# An antibody Fv against a YozE SAM-like domain-containing protein

Target sequence: MDSIVEVLNSIKQRPAMYIGRDSISCLKAFLDGWYFRNPTGVVDTDVMNKFQDWTEKKYSTKSSKSWSDILLYNSQDESKALELFFKDFDEFIDNHKLDG

Starting Fv: VH: EVQLQQSGAELVKPGASVKLSCTSSGFSDSSPSIQWVKQRPEEGLEWIGRINILTRTIKYDPKFQGKATITVDTSSNTAYLQLNSLTSEDTALYYCTRLEFLEDGEQAYWGQGTLVTVSA VL: DIQMTQSPASLSASVGETVTITCRASGNIAEFLSWFQQKQGKSPQLLVYSASNLVDGVPSRFSGSGSGTQYSLKINSLQPEDFGTYYCQHTIEFPRTFGGGTKLEIK

The predicted pose of the binder on its target:
């Protein structure tokens, strides 16, 4: 898989298979490692930067915190933050240009 | 020549079901979300739900859970809205709508609407 | 779910006047708000997205503003073609609810 959107869809279906447990911190680490492995081969790299901007806007934060830390702070639970991530990403993906 | 073409008007009896169609043409791959909106005569707009064909996810307003079913046939670029157990409250104009993202902005396209009339 | 309260429900104005339509959200929508115009017998058309960005081709006499839970659409120097019904809609989360509409009529 060379699309972040496709990878996220796969993780959503089977979190334990890809990230070991229902944890937003595990998701963030997985995506960072997946990107690091082949950064030039990822076709939609801008999507997570746009999601970061969207998340900062939605939660009215101007901190240097990542989208994962923002959602974890607002959920106070790793599993609930992961659920919130997939809800937020689903809304976000409708409202932004997807082609990089 | 981006457009959404909706199926023709329906006259149906209470308790029946109807399936409305919305065919897309000229859209880029940039926004795969197709939404449905209800407008009863002399009333406002109500968001029914949407399907994102890239993520294959469907969302409904809770008030339409069980009333509406959204599906898509990607081979024909056609989305469908099925309405079940029709009552007079379902008499309305039903729109499909879809965004298109441009370099410096966005545009919305709406179908012409399909009138559904539920009459005994 | 976030509810949108739109006011006024109807508004009469003369050509050349300036009008303002407002929407209040029941929770923060962080400028994830669109404005639509619907002329009699026609489909809605998007005027403004992201609270303040005009759709290409929309006259500059239209402007959107606001933040948090309070948003406005202003129409300067009304023209005959501006009469119709205006709706706001938030897009911050599902369901993407509309305001109740504002019918703008010629005085």

The site on this YozE SAM-like domain-containing protein is mostly helical. The acidic residues D90, E91 and D94 lie alongside the nonpolar F89 and I93, and N95 leads into a loop carrying H96, K97 and L98. Other helical segments contribute V5, N9 and K12, as well as W54, K57 and K58. In the starting model, H:R50, H:K59 and L:R96 form salt bridges with the acidic patch, while H:F101, L:F32 and L:F94 provide aromatic packing.

The prefixes H: and L: mark the heavy and light chains, and target residues have none. Numbering runs sequentially along each chain. Each mutant is made from and compared with the template, the best design so far. All structures and effects come from a prediction model, not from measurement, and real binding may differ.

## Heavy-chain loops and CDR-L3

H:T55L + H:D104E is predicted to strengthen binding and becomes the template. In CDR-H2, H:T55 only grazes the target, whereas leucine rests against D90 and I93. Neither acid at H:104 in CDR-H3 makes a steady contact, so added nonpolar packing is the likelier cause, although the changes are not tested separately.

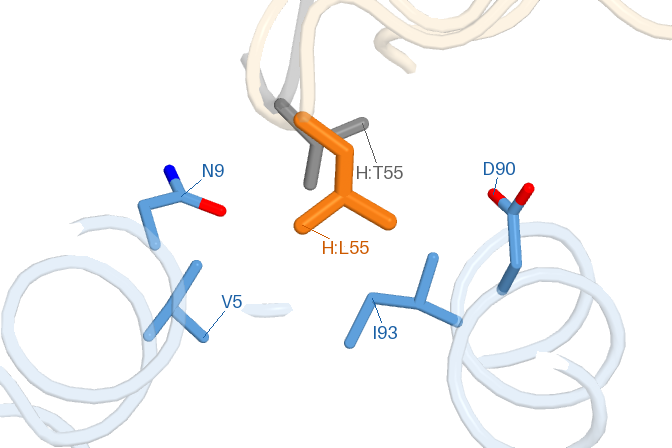
H:T55L beside V5, N9, D90 and I93, with the old side chain gray, the new one orange and target residues blue. The close-ups each come from a single predicted structure, whose polar contacts are dashed; some don't hold up in repeat predictions, and the text doesn't count them.

With H:E106I + L:I92V, predicted binding is about the same, and the template stays. Both residues at H:106 in CDR-H3 merely brush N95, and the smaller valine in CDR-L3 still lies against K58. A new salt bridge from L:E31 to K57 brings no net gain.

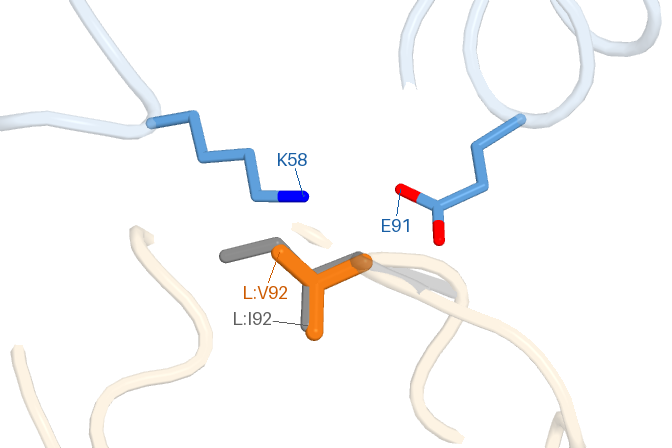
L:I92V with target K58 and E91.

Predicted binding is weaker for H:R50S + L:I92L. The CDR-H2 arginine pairs with both D90 and D94 and hydrogen-bonds to the D90 backbone; the short, neutral serine scarcely reaches D94. H:T57 also loses its hold on D90. Since L:L92 keeps the K58 contact, removing the arginine is the more plausible cause.

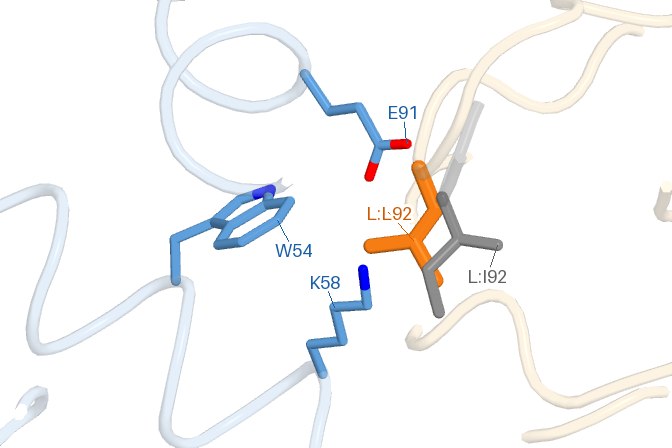
L:I92L with target W54, K58 and E91.

H:F101V + L:F94L is predicted to weaken binding. Valine in CDR-H3 retains N95 and H96 but no longer reaches K97. Leucine in CDR-L3 keeps E91, adding a backbone hydrogen bond, but gives up D90. The smaller side chains probably cover the site less well than the rings, though the cost cannot be assigned to either.

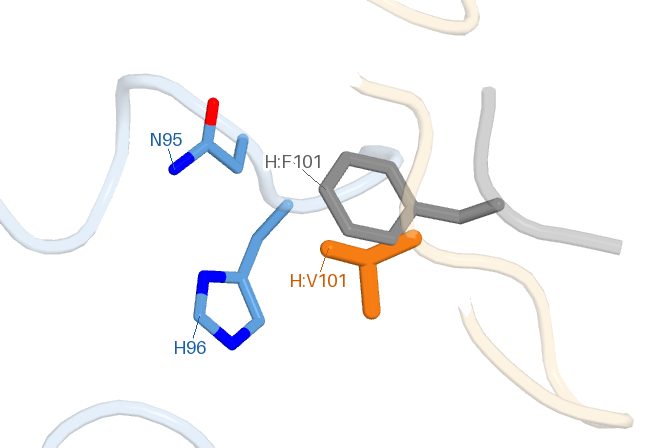
H:F101V near N95 and H96, with the old binder laid onto the new pose.

For H:S30R + L:R96W, predicted binding is weaker. In place of a serine that skims the target's terminal loop, the CDR-H1 arginine meets L98 but brings a positive charge close to K97. Tryptophan in CDR-L3 stays against D94 but replaces the salt bridges to E91 and D94 with no polar bond. Repulsion, unpartnered acids or both may be responsible.

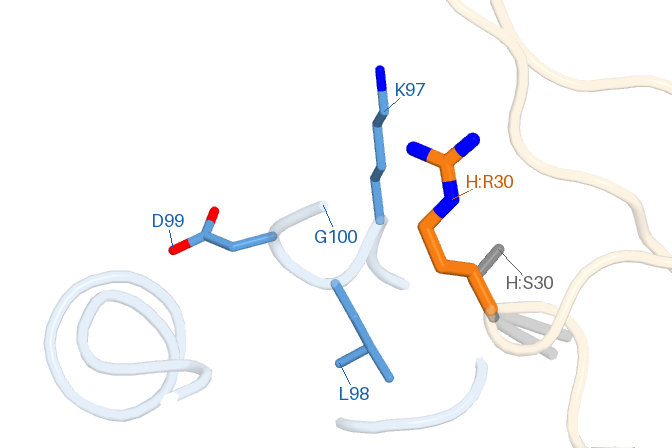
H:S30R beside target K97, L98 and D99.

## CDR-H1 and neighboring loops

H:S33I + L:T91I makes predicted binding much weaker. In the template, H:S33 of CDR-H1 hydrogen-bonds to D94, and L:T91 of CDR-L3 lightly touches E91 and N95. The mutant cannot be placed reliably, so its contacts are unknown. Exchanging hydroxyls for bulkier nonpolar groups plausibly suits this polar surface poorly.

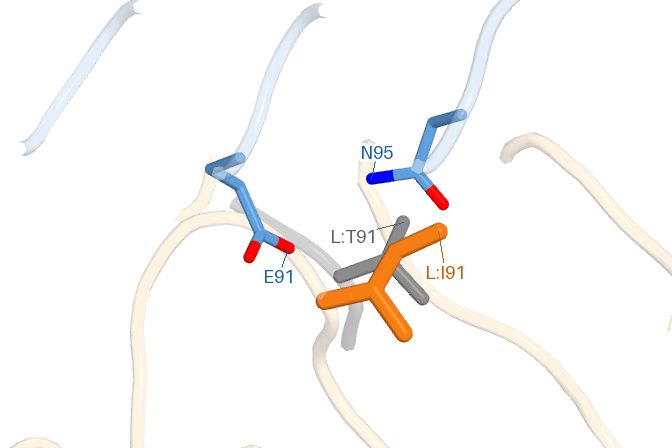
L:T91I with target E91 and N95.

H:L54K + H:L99I is predicted to weaken binding. The backbone of H:L54 in CDR-H2 hydrogen-bonds to N9, whereas the lysine has only glancing contact with L98 and D99. In CDR-H3, H:99 loses its faint contact with D94 and N95. A shift of CDR-H2 could explain the result, but neither change is isolated.

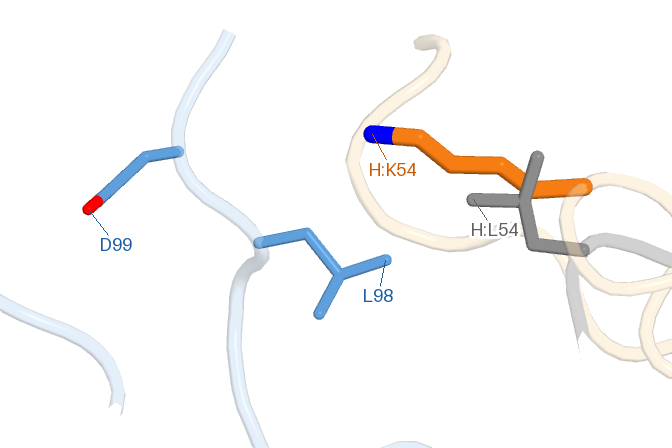
H:L54K near target L98 and D99.

H:S30N leaves predicted binding essentially unchanged and is not adopted. Asparagine settles against K97, which serine only grazes, but H:P32 loses its packing with L98. Gains and losses may cancel.

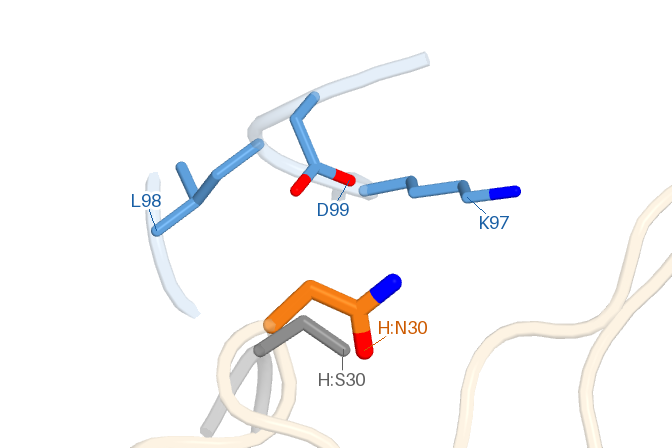
H:S30N with target K97, L98 and D99.

With H:S33K + H:L99I, predicted binding is far weaker. No dependable model of the complex emerges. Although lysine complements the charge of D94, it may be too long for the space where serine makes its hydrogen bond. H:L99I also appears in the less damaging mutant with H:L54K, which points toward H:S33K without proving it.

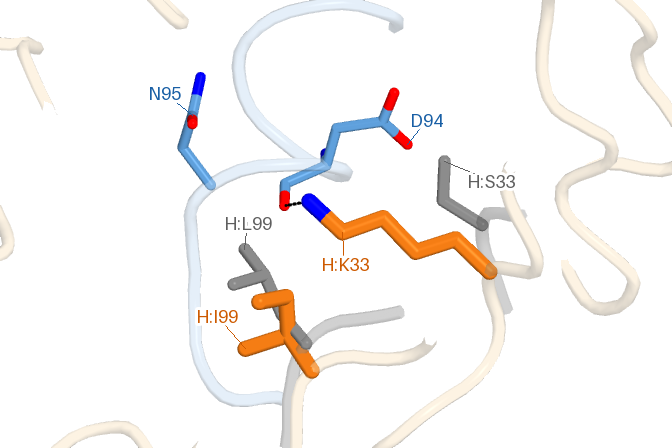
H:S33K + H:L99I with target D94 and N95.

H:S30Q has no clear effect on predicted binding, so the template stands. Glutamine makes no lasting contact in place of serine's marginal ones, and a new salt bridge between H:R56 and E6 yields no overall benefit.

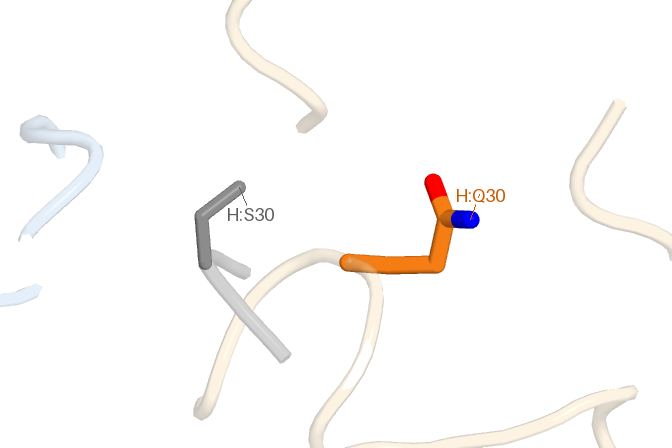
H:S30Q, with the old binder laid onto the new pose and no target residue close enough to draw.

## Around target D94

L:R96Y is predicted to strengthen binding and is carried forward. Tyrosine gives up the salt bridges to E91 and D94 but both packs against D94 and hydrogen-bonds to it. Elsewhere, L:F32 gains H96 and the L:F94 backbone bonds to E91, while H:N52 loses its bond to D94. A positive charge is thus dispensable here. The tryptophan mutant shows the same neighboring gains, which suggests that the hydroxyl matters, although H:S30R clouds that comparison.

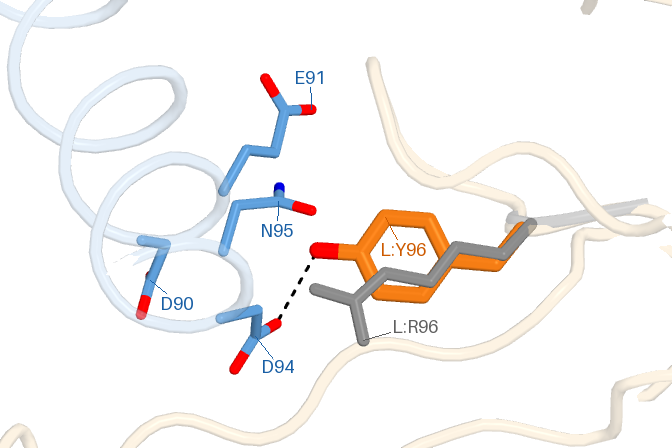
L:R96Y among target D90, E91, D94 and N95.

Predicted binding is much weaker with H:S33D. The mutant has no reliable placement on the target. A carboxylate replaces the hydroxyl that bonds to D94, so repulsion is likely. Together with the isoleucine and lysine mutants, this single change suggests that H:33 needs a small, neutral hydrogen-bond donor.

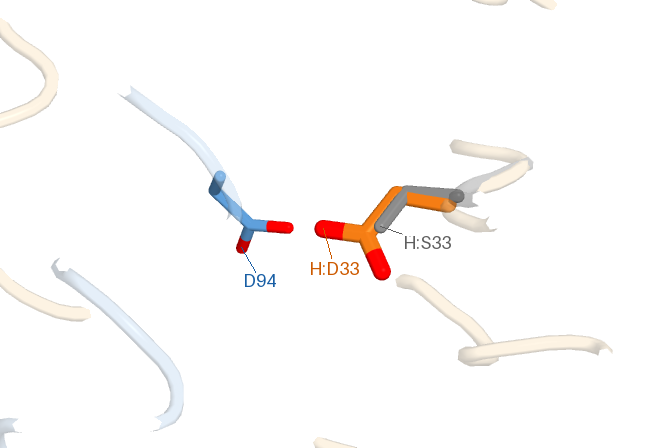
H:S33D beside D94, with the mutant laid onto the earlier design's pose.

L:F94Y is predicted to weaken binding greatly. Tyrosine keeps the E91 contacts and gains a hydrogen bond to D94, but its packing moves from D90 to D94. In CDR-H2, H:R50 loses its bond to the D90 backbone, H:L54 its bond to N9, and H:L55 its contact with F89. Accommodating one extra hydroxyl may therefore unseat a loop on the other chain.

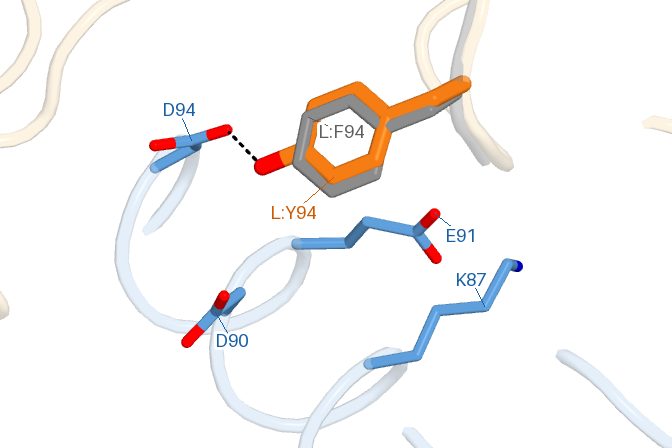
L:F94Y with target K87, D90, E91 and D94.

## CDR-H2 and the rim of the interface

For H:T57S + H:A108S, predicted binding is about the same, and neither change is kept. Serine in CDR-H2 preserves threonine's hydrogen bond to D90 without its packing. H:108 in CDR-H3 has no steady contact before or after.

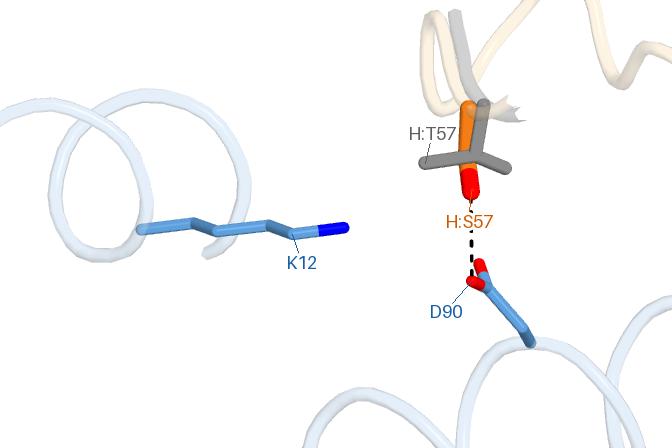
H:T57S near target K12 and D90.

H:T57S + H:Q107E leaves predicted binding level and the template in place. The bond to D90 again survives, and neither residue at H:107 in CDR-H3 engages the target. Both mutants suggest that the methyl group of H:T57 adds little.

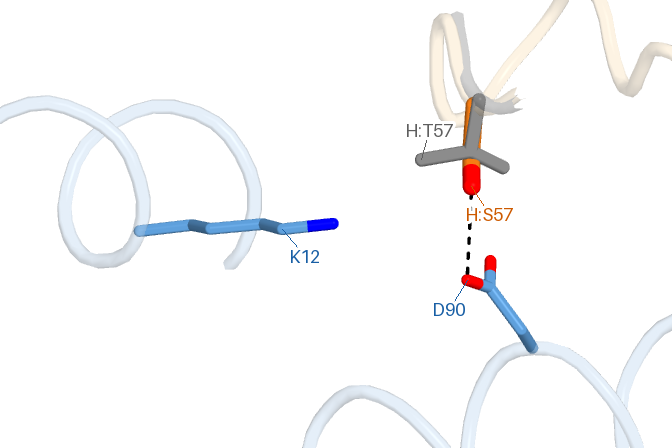
H:T57S in this mutant, with target K12 and D90.

With H:N52K + L:N28D, predicted binding is far weaker. In the template, H:N52 of CDR-H2 lies just within reach of I93 and D94, and L:N28 of CDR-L1 hydrogen-bonds to S60. The mutant complex is too uncertain to read. Crowding by lysine and disruption of the S60 bond are both possible.

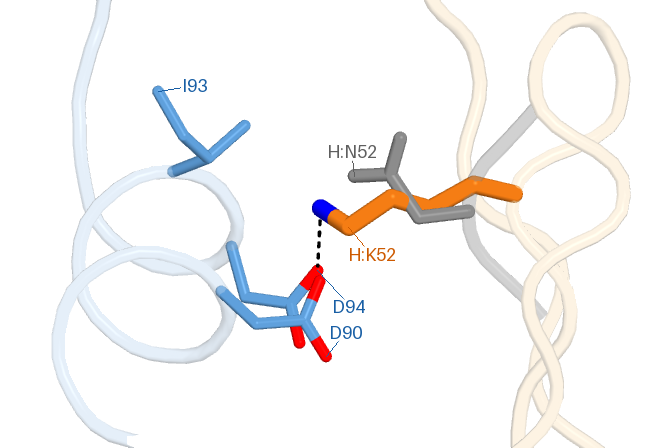
H:N52K with target D90, I93 and D94.

H:S30N + H:E106I is predicted to strengthen binding and becomes the template. Asparagine brushes L98 where serine now has no steady contact, while isoleucine gives up glutamate's slight touch on N95. These contacts do not explain the gain. Each change appears earlier in a neutral mutant, so their combination or the presence of L:Y96 may matter.

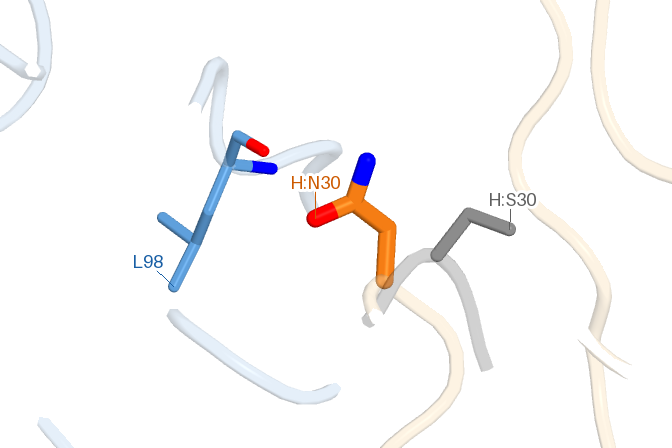
H:S30N near target L98.

Predicted binding is weaker for H:R50K + H:L55T. Lysine keeps the salt bridges to D90 and D94 but lacks arginine's bond to the D90 backbone. Threonine hydrogen-bonds to D90 in place of leucine's packing against F89, D90 and I93. Either loss could contribute, consistent with the earlier mutants at both positions.

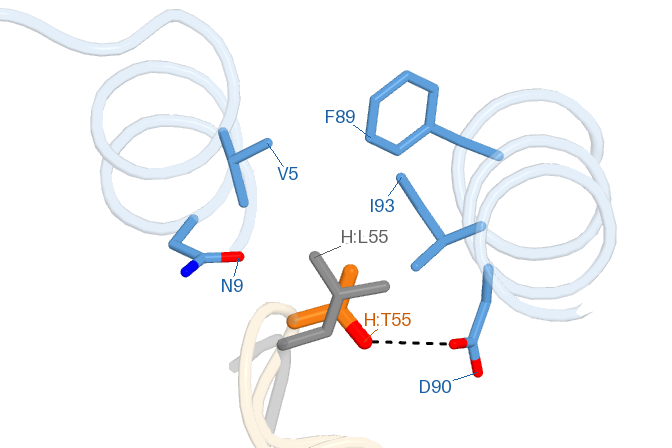
H:L55T with target V5, N9, F89, D90 and I93.

## The interface as a whole

The best design carries H:S30N + H:T55L + H:D104E + H:E106I + L:R96Y. Its predicted binding is much stronger than that of the starting Fv, and its interface is modelled with confidence.

Final Fv: VH: EVQLQQSGAELVKPGASVKLSCTSSGFSDNSPSIQWVKQRPEEGLEWIGRINILLRTIKYDPKFQGKATITVDTSSNTAYLQLNSLTSEDTALYYCTRLEFLEEGIQAYWGQGTLVTVSA VL: DIQMTQSPASLSASVGETVTITCRASGNIAEFLSWFQQKQGKSPQLLVYSASNLVDGVPSRFSGSGSGTQYSLKINSLQPEDFGTYYCQHTIEFPYTFGGGTKLEIK

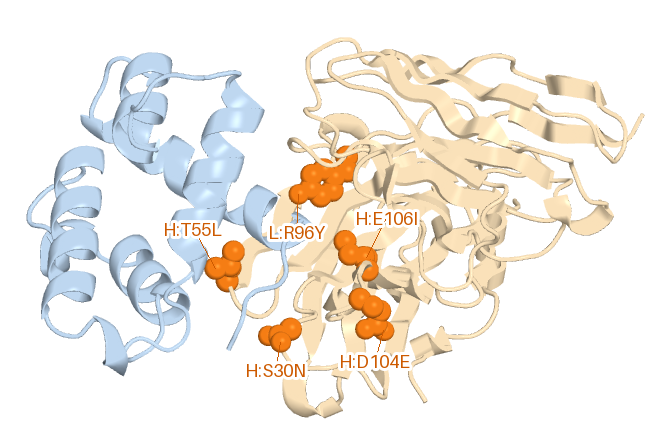
The final complex, with the target pale blue, the binder pale orange and side chains that differ from the start as orange spheres.

The predictions favor a binder that surrounds D90 and D94 with well-fitted polar partners: a small serine at H:33, an arginine spanning both acids at H:50, a hydroxyl at H:57 and a tyrosine at L:96. Around this center they favor nonpolar packing, with leucines at H:54 and H:55 against V5, F89 and I93, phenylalanine at L:94 over D90 and E91, and phenylalanine at H:101 along N95 to K97. Among these, single changes support the preferences at H:33, L:94 and L:96; the others are inferred from paired changes. Conservative changes at H:57 and L:92 appear tolerated, as do those tried in the largely noncontacting stretch from H:104 to H:108.

The predictions disfavor bulk or charge at H:33 and tyrosine at L:94. Less certainly, they disfavor shrinking the phenylalanines at H:101 and L:94, replacing H:R50, placing arginine at H:30 beside K97, or introducing lysine at H:52 or H:54. Although the center of the site is acidic, the fit and placement of hydrogen-bonding groups appear to count for more than added positive charge.